# Substitutions in a minibinder against serine acetyltransferase

The target is serine acetyltransferase from Bacteroidales.

Target sequence: MIRSWEDYKAYVKADQSNFVGRGLRGQAFADPICDQYLQRQYLRCLRMAEYAINCHHPLLKLYALWRLRRLGRISGFQIPPNVLGKGVTLFHWGTIIINGEARIGRNATFQPNVVIGKNKKKGGSPQIGDNFYACAGARIFGEITIGHNVRIGPNCCVYKSIPDNCTVVGNPAVIVRKDGIKCKIKL

Starting binder sequence: DDDDEEELAEELYEFFMIIIQIVRDFLEDYLDPEELEILEEILEKERDEAHDVYDNPDDPDSIEKLPEAFIKFLIKLLIFFLKFRLKNR

Predicted complex (target, then binder):
């Protein structure tokens, strides 16, 4: 959580370093329309909003939240302040929706079309550890706990808690790797 | 008194931070992505300077330095804009 100007600078640096080294060679194999500018700007604004909220700068907070909403409408991102740890990677612009009661550790990676939220209107949201990886189309719902170093496969639907170091795929969700070892554990 | 000076320093700091962002947003439509990343680096240094002036307990005239930092920012921005205009003509 950002609690000082120094925290703000560290969070921004950690987020932005995930985009450094993606040069023209990496983009030459991607659609020329696809760039990283919008993801970089959304994350800068997100961290400024977190700084303004947590360090009690009310005018800056109002402006940063207004700007975050505007960038969100363009990008499809709806990621509230104080949900994501530092060092976030957003691979593409596109729909990502995360409920404000969710908590996600450092170094999370999101492909587009990910939804993380409540399973029931009055229920809680997922609590997720460090180094989380959500592939495109992942759906994660409910008052559940997801451990560290968990990867959620494309279009996977998760409604149950997941321990550390798992790869989970499918709907219904199945653990197919745990602690580096192939398995088949139904959630 | 001291409470009034602290409130003014807070308001000037927030105003400076907001204006930096407005200037960046205004220039977005006139710059390509590479130029915008250069601008972002410049603006981050200006945000850091504004914060250092604001949160400097060892400087008894820190409030007076916020307007000076803002004027210096405007000059740097003008120089950046002129270099952009000359290079792209």
């Amino acid at each position: 959580m950002i609690r000082s100007w120094e925290d703000y600078k560290a969070y921004v640096k950690a987020d932005q370093s995930n985009f450094v080294g993606r040069g023209l060679r990496g983009q030459a194999f991607a659609d020329p329309i696809c760039d990283q500018y919008l993801q970089r700007q959304y994350l800068r604004c997100l961290r400024m909003a977190e700084y303004a909220i947590n360090c009690h700068h009310p005018l800056l907070k109002l402006y940063a939240l207004w700007r975050l909403r505007r960038l969100g409408r363009i990008s499809g991102f709806q990621i509230p302040p104080n949900v994501l740890g530092k060092g976030v990677t957003l691979f593409h612009w596109g729909t990502i929706i995360i409920n404000g009661e969710a908590r996600i550790g450092r170094n999370a990676t999101f492909q587009p079309n990910v939804v993380i939220g409540k399973n029931k209107k009055k229920g809680g949201s997922p609590q997720i550890g460090d180094n989380f990886y959500a592939c495109a189309g992942a759906r994660i719902f409910g008052e559940i706990t997801i451990g560290h170093n968990v990867r959620i496969g494309p279009n996977c639907c998760v409604y149950k808690s997941i321990p550390d170091n798992c790869t989970v795929v499918g709907n219904p969700a199945v653990i197919v790797r745990k602690d580096g070892i192939k398995c088949k554990i139904k959630l | 008194d001291d409470d009034d000076e602290e409130e003014l320093a807070e308001e000037l700091y927030e105003f400076f931070m907001i204006i930096i962002q407005i200037v960046r947003d205004f220039l977005e439509d006139y710059l390509d992505p590479e130029e915008l990343e250069i601008l972002e680096e410049i603006l981050e240094k200006e945000r850091d300077e504004a914060h250092d002036v604001y949160d400097n307990p060892d400087d008894p005239d820190s409030i007076e330095k916020l307007p000076e930092a803002f004027i210096k920012f405007l000059i740097k921005l003008l120089i950046f804009f002129l270099k952009f205009r000359l290079k792209n003509r």

All structures and effects described here are computed, and none is measured by experiment.

## H51Q

Following H51Q, how does the binder compare with the baseline, here the starting design?

Prediction: It binds worse, so His51 stays. In the binder's second helix, histidine rests against target Trp5. Glutamine keeps that contact and adds a hydrogen bond to target Tyr51, so the contacts alone do not explain the loss. A flat ring may simply suit tryptophan better than a flexible amide does.

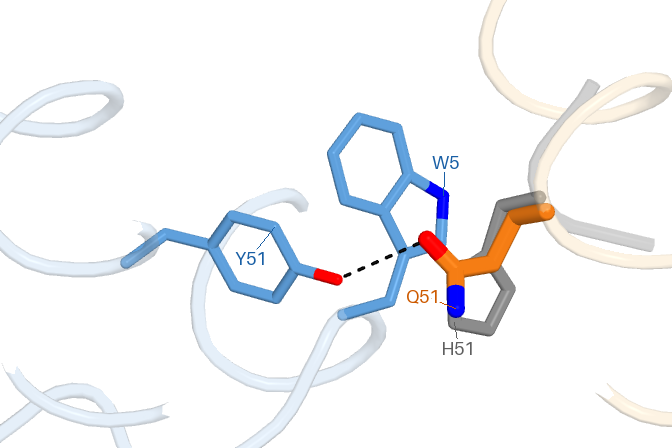
H51Q near target Trp5 and Tyr51, with the old side chain gray, the new one orange and target residues blue. In every panel, a dashed line is a polar contact in that particular model; the description keeps to bonds found in a majority of the models.

## Q21M

Should Q21M be a priority when choosing binders to make?

Prediction: Yes, modelled binding rises, and this mutant becomes the baseline. In the binder's first helix, Gln21 lies against target Tyr63 and Arg67. Methionine keeps both and also reaches target Met48. Its nonpolar chain probably fits this greasy patch better, outweighing a lost hydrogen bond between binder Asp25 and target Tyr63.

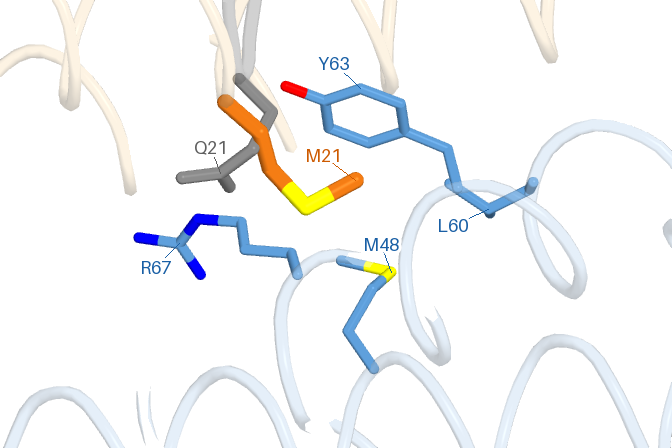
Q21M with target Met48, Leu60, Tyr63 and Arg67.

## H51A

Would H51A be a gain or a loss for binding?

Prediction: A large loss, and the mutant is dropped. Alanine gives up the contact with target Trp5, and the binder shifts on the target. Together with H51Q, this suggests that the position needs enough bulk to reach the tryptophan, preferably as a ring.

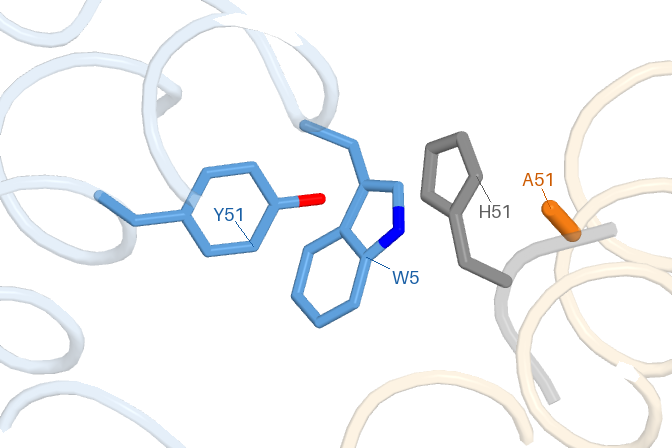
H51A with target Trp5 and Tyr51.

## E44K

Is E44K affinity-enhancing, affinity-reducing or affinity-neutral?

Prediction: Strongly affinity-reducing, so Glu44 stays. This second-helix glutamate forms a salt bridge with target Arg44 in the baseline. With lysine, the binder cannot be placed reliably, plausibly because attraction turns into repulsion.

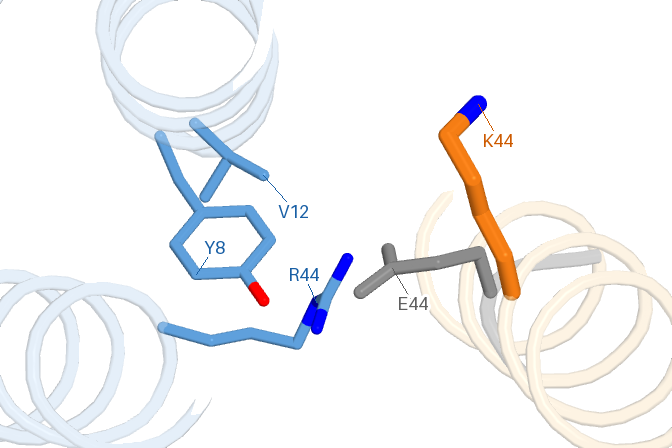
E44K laid onto the baseline's pose, with target Tyr8, Val12 and Arg44.

## E10K, I19A and R85K

Do E10K, I19A and R85K together raise binding?

Prediction: They do, and all three enter the baseline. In the first helix, Glu10 hydrogen-bonds to target His57. The longer lysine keeps that bond, lies against the histidine and also bonds to the backbone of target His56. Binder positions 19 and 85, in the first and third helices, make no lasting target contact before or after. Lys10 offers a plausible explanation, but no mutant isolates it.

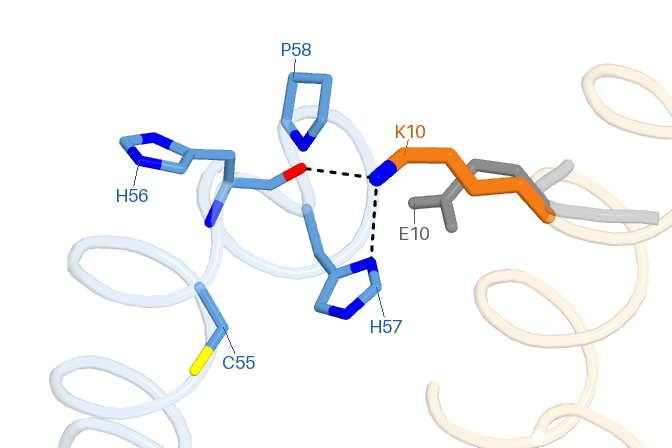
E10K with target Cys55, His56, His57 and Pro58.

## E14F

What is the likely effect of E14F?

Prediction: Likely a large loss in binding, and the baseline stands. Glu14, in the first helix, nestles against target His57, Leu59 and Leu60 and hydrogen-bonds to the leucines' backbone. Phenylalanine leaves the binder without a dependable pose. Despite the leucines, this spot seems to need a hydrogen-bond acceptor more than a hydrophobic ring.

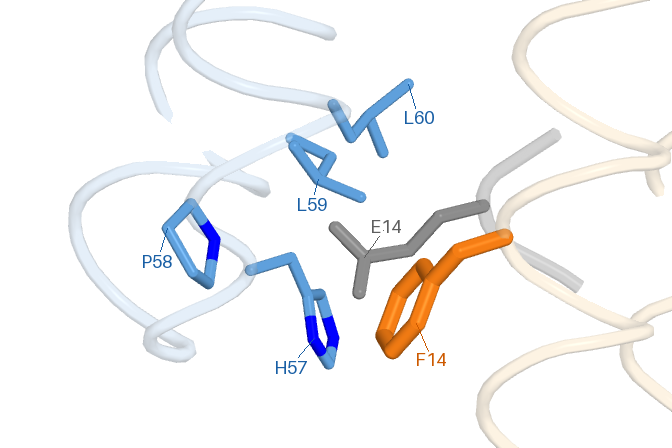
E14F with target His57, Pro58, Leu59 and Leu60.

## E11Q, I38S and R47E

Following E11Q, I38S and R47E, how does the binder compare with the baseline?

Prediction: It binds comparably, and the substitutions are not kept. Binder position 11 still touches target Leu59, while Ser38 loses only isoleucine's glancing contact with target Arg25. Binder position 47 stays against target Trp5 despite the charge reversal, suggesting that this contact depends little on charge.

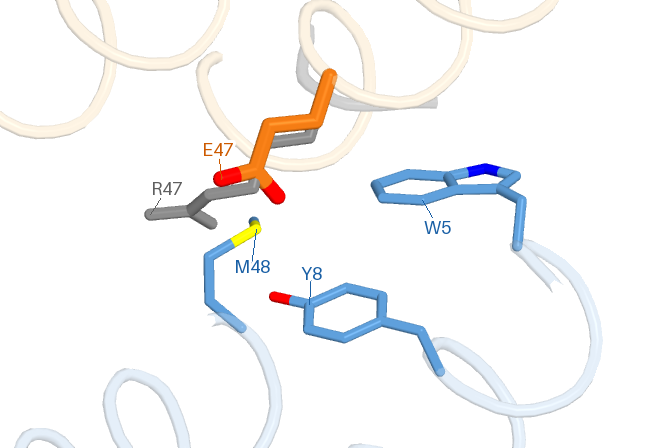
R47E with target Trp5, Tyr8 and Met48.

## R24D, E34Q and E37Q

Should a mutant carrying R24D, E34Q and E37Q be prioritized?

Prediction: No, computed binding falls sharply, and it is set aside. In the baseline, Arg24 hydrogen-bonds to target Gln41, Glu34 grazes target Arg25 and Phe29, and Glu37 pairs with target Arg40. The mutant yields no convincing complex. Shortening residue 24 and neutralizing Glu37 could both matter, but their effects cannot be separated.

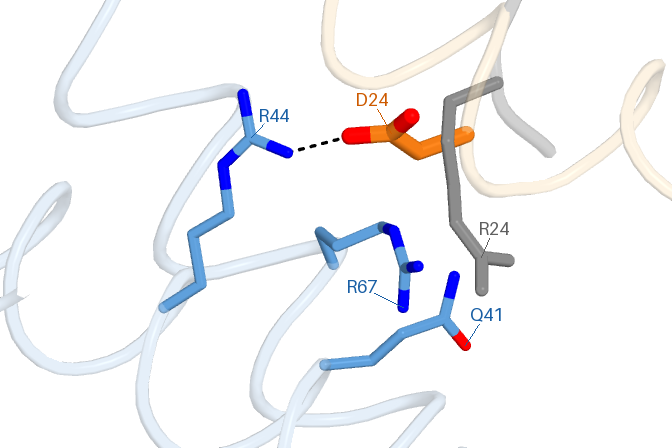
R24D with target Gln41, Arg44 and Arg67.

## E11I

Would E11I be a gain or a loss for binding?

Prediction: Neither, so Glu11 stays. Both side chains touch target Leu59 from the first helix, as glutamine does. A hydrophobic residue might seem the natural partner for leucine, but this position appears tolerant of quite different chemistry.

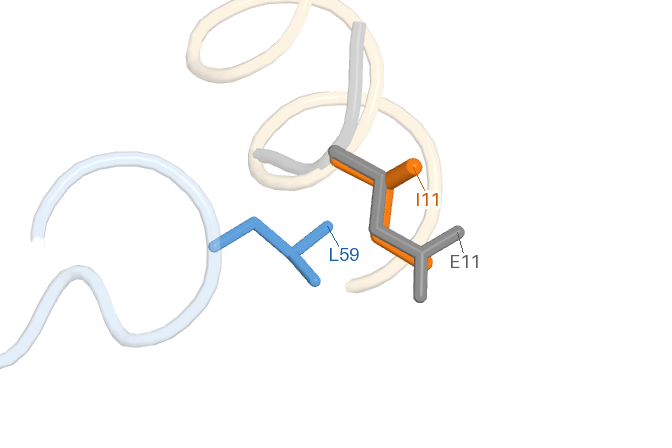
E11I with target Leu59.

## E37K, E44N and R47Q

Is the combination of E37K, E44N and R47Q affinity-enhancing, affinity-reducing or affinity-neutral?

Prediction: Affinity-reducing, and it is not kept. The second helix loses the salt bridges from Glu37 to target Arg40 and from Glu44 to target Arg44, and neither replacement finds a steady partner. Binder Gln47 still meets target Trp5. The lost charge pairs are the likeliest cause, though none of these substitutions is tested alone.

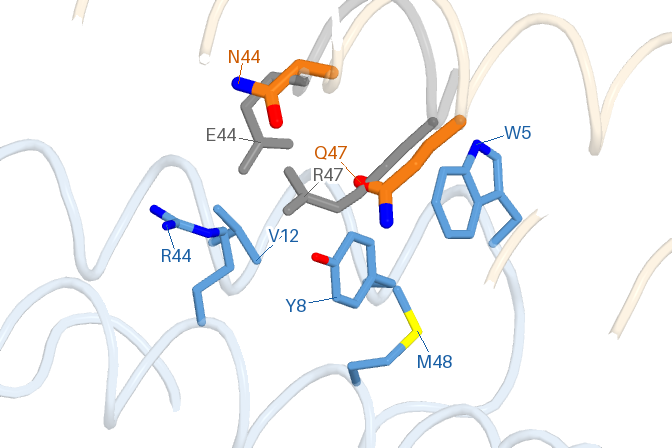
R47Q and E44N with target Trp5, Tyr8, Val12, Arg44 and Met48.

## M21G, I22A and R24L

Do M21G, I22A and R24L together raise binding?

Prediction: They don't; they lower it greatly, and the baseline stands. Binder Met21 ordinarily contacts target Met48, Tyr63 and Arg67, with binder Ile22 also on Tyr63 and binder Arg24 bonded to target Gln41. The mutant has no trustworthy placement. The smaller residues probably strip away packing, leucine's side chain cannot hydrogen-bond, and glycine may loosen the first helix.

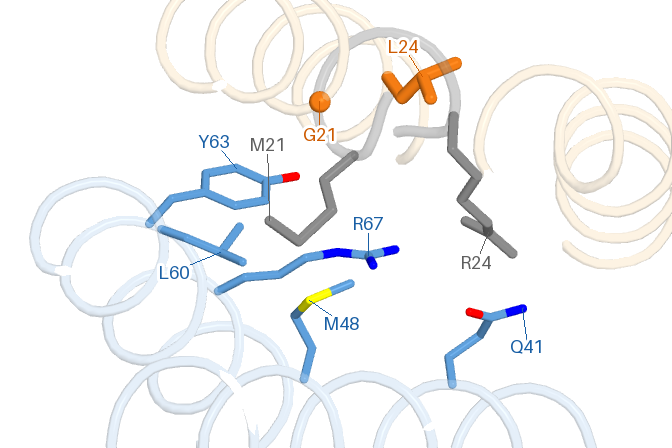
M21G and R24L with target Gln41, Met48, Leu60, Tyr63 and Arg67.

## E41D

What is the likely effect of E41D?

Prediction: Likely no real change, and Glu41 is retained. This second-helix glutamate forms a salt bridge with target Arg25 that the shorter aspartate does not maintain. That pairing apparently contributes little, perhaps because water competes well for both charges.

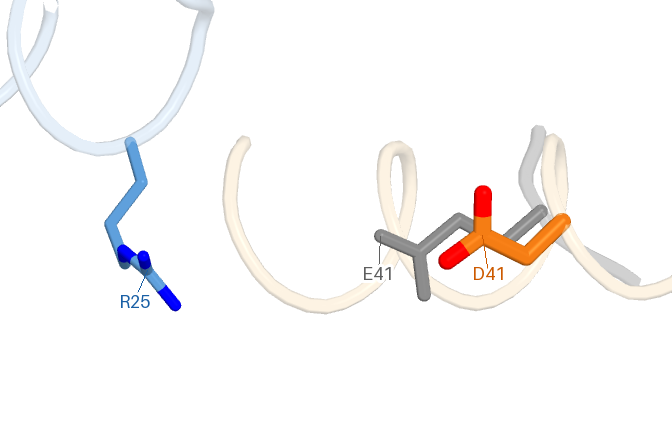
E41D with target Arg25.

## Y13D, I22T and I38W

Following Y13D, I22T and I38W, how does the binder compare with the baseline?

Prediction: It binds far worse and is discarded. Binder Tyr13 hydrogen-bonds to target Tyr51 and leans on both that ring and target His57. Binder Ile22 meets target Tyr63, while binder Ile38 only brushes target Arg25. No reliable complex emerges for the mutant. Lost aromatic packing, a more polar residue 22 or tryptophan's bulk could each contribute.

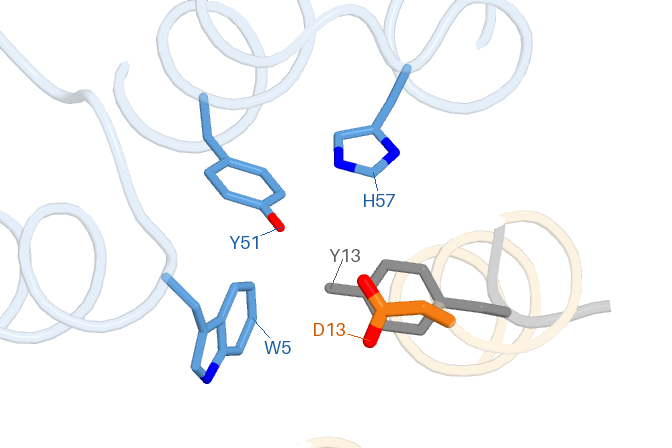
Y13D with target Trp5, Tyr51 and His57.

## R24I, D25N and L36V

Does a mutant with R24I, D25N and L36V deserve priority?

Prediction: No, expected binding drops steeply, and the baseline is kept. Binder Arg24 bonds to target Gln41, Asp25 forms a salt bridge with target Arg67, and Leu36 rests on target Tyr37. The mutant's position on the target is uncertain. Removing polar partners while shortening a hydrophobic one may explain this, but no single substitution can be blamed.

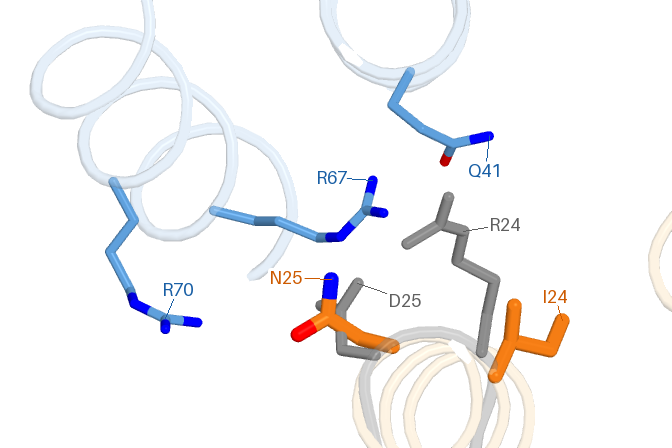
D25N and R24I laid onto the baseline's pose, with target Gln41, Arg67 and Arg70.

## R24E

Would R24E be a gain or a loss for binding?

Prediction: Neither, so Arg24 stays. This first-helix arginine bonds to target Gln41 but sits near the like charge of target Arg67. Glutamate instead forms salt bridges with target Arg44 and Arg67. Meanwhile, target Gln41 gains hydrogen bonds with binder Asp25 and Glu28 and loses its bond with binder Glu40. The rearranged network appears to be an even trade.

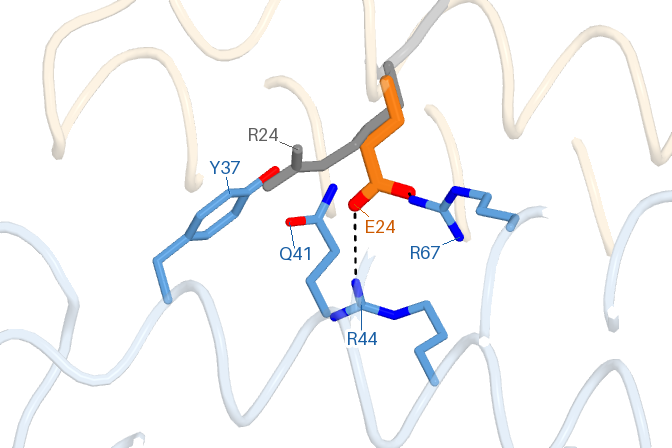
R24E with target Tyr37, Gln41, Arg44 and Arg67.

## E40L

Is E40L affinity-enhancing, affinity-reducing or affinity-neutral?

Prediction: Strongly affinity-reducing, so Glu40 stays. From the second helix, it hydrogen-bonds to target Gln41 and lies along target Arg44, forming a salt bridge. Leucine can supply neither polar interaction, which probably explains why the mutant finds no well-defined pose.

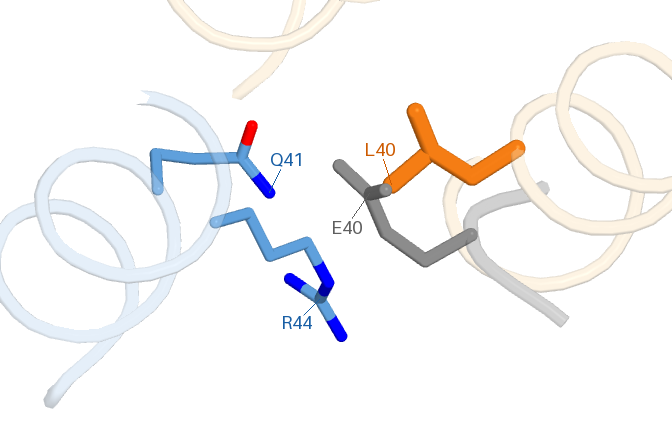
E40L laid onto the baseline's pose, with target Gln41 and Arg44.

## The resulting design

The best design carries E10K, I19A, Q21M and R85K, and is predicted to bind far better than the starting design, with a confidently modelled interface.

Final sequence: DDDDEEELAKELYEFFMIAIMIVRDFLEDYLDPEELEILEEILEKERDEAHDVYDNPDDPDSIEKLPEAFIKFLIKLLIFFLKFKLKNR

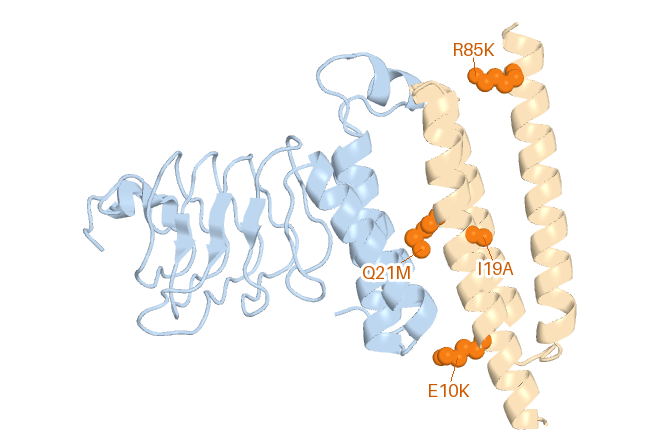
The whole final complex, with the target pale blue, the binder pale orange and side chains that differ from the start as orange spheres.

## What this target wants from a binder

On the binder's first helix, the predictions favor nonpolar side chains (Met17, Ile18, Met21 and Ile22) over the target patch around Met48, Leu60 and Tyr63. Near target His57, they favor binder Glu14 as a backbone hydrogen-bond acceptor, alongside Tyr13 and Lys10, whose support comes only from combined substitutions.

On the second helix, they favor acidic Glu40 and Glu44 facing target Arg44, probably Glu37 facing target Arg40, and the His51 ring against target Trp5. Binder positions 11, 41 and 47 appear more forgiving, and position 24 accepts either arginine or glutamate.

The predictions argue against hydrophobic replacements for binder Glu14 or Glu40, a positive charge at position 44, and trimming the side chains that reach the target's aromatic and nonpolar surfaces.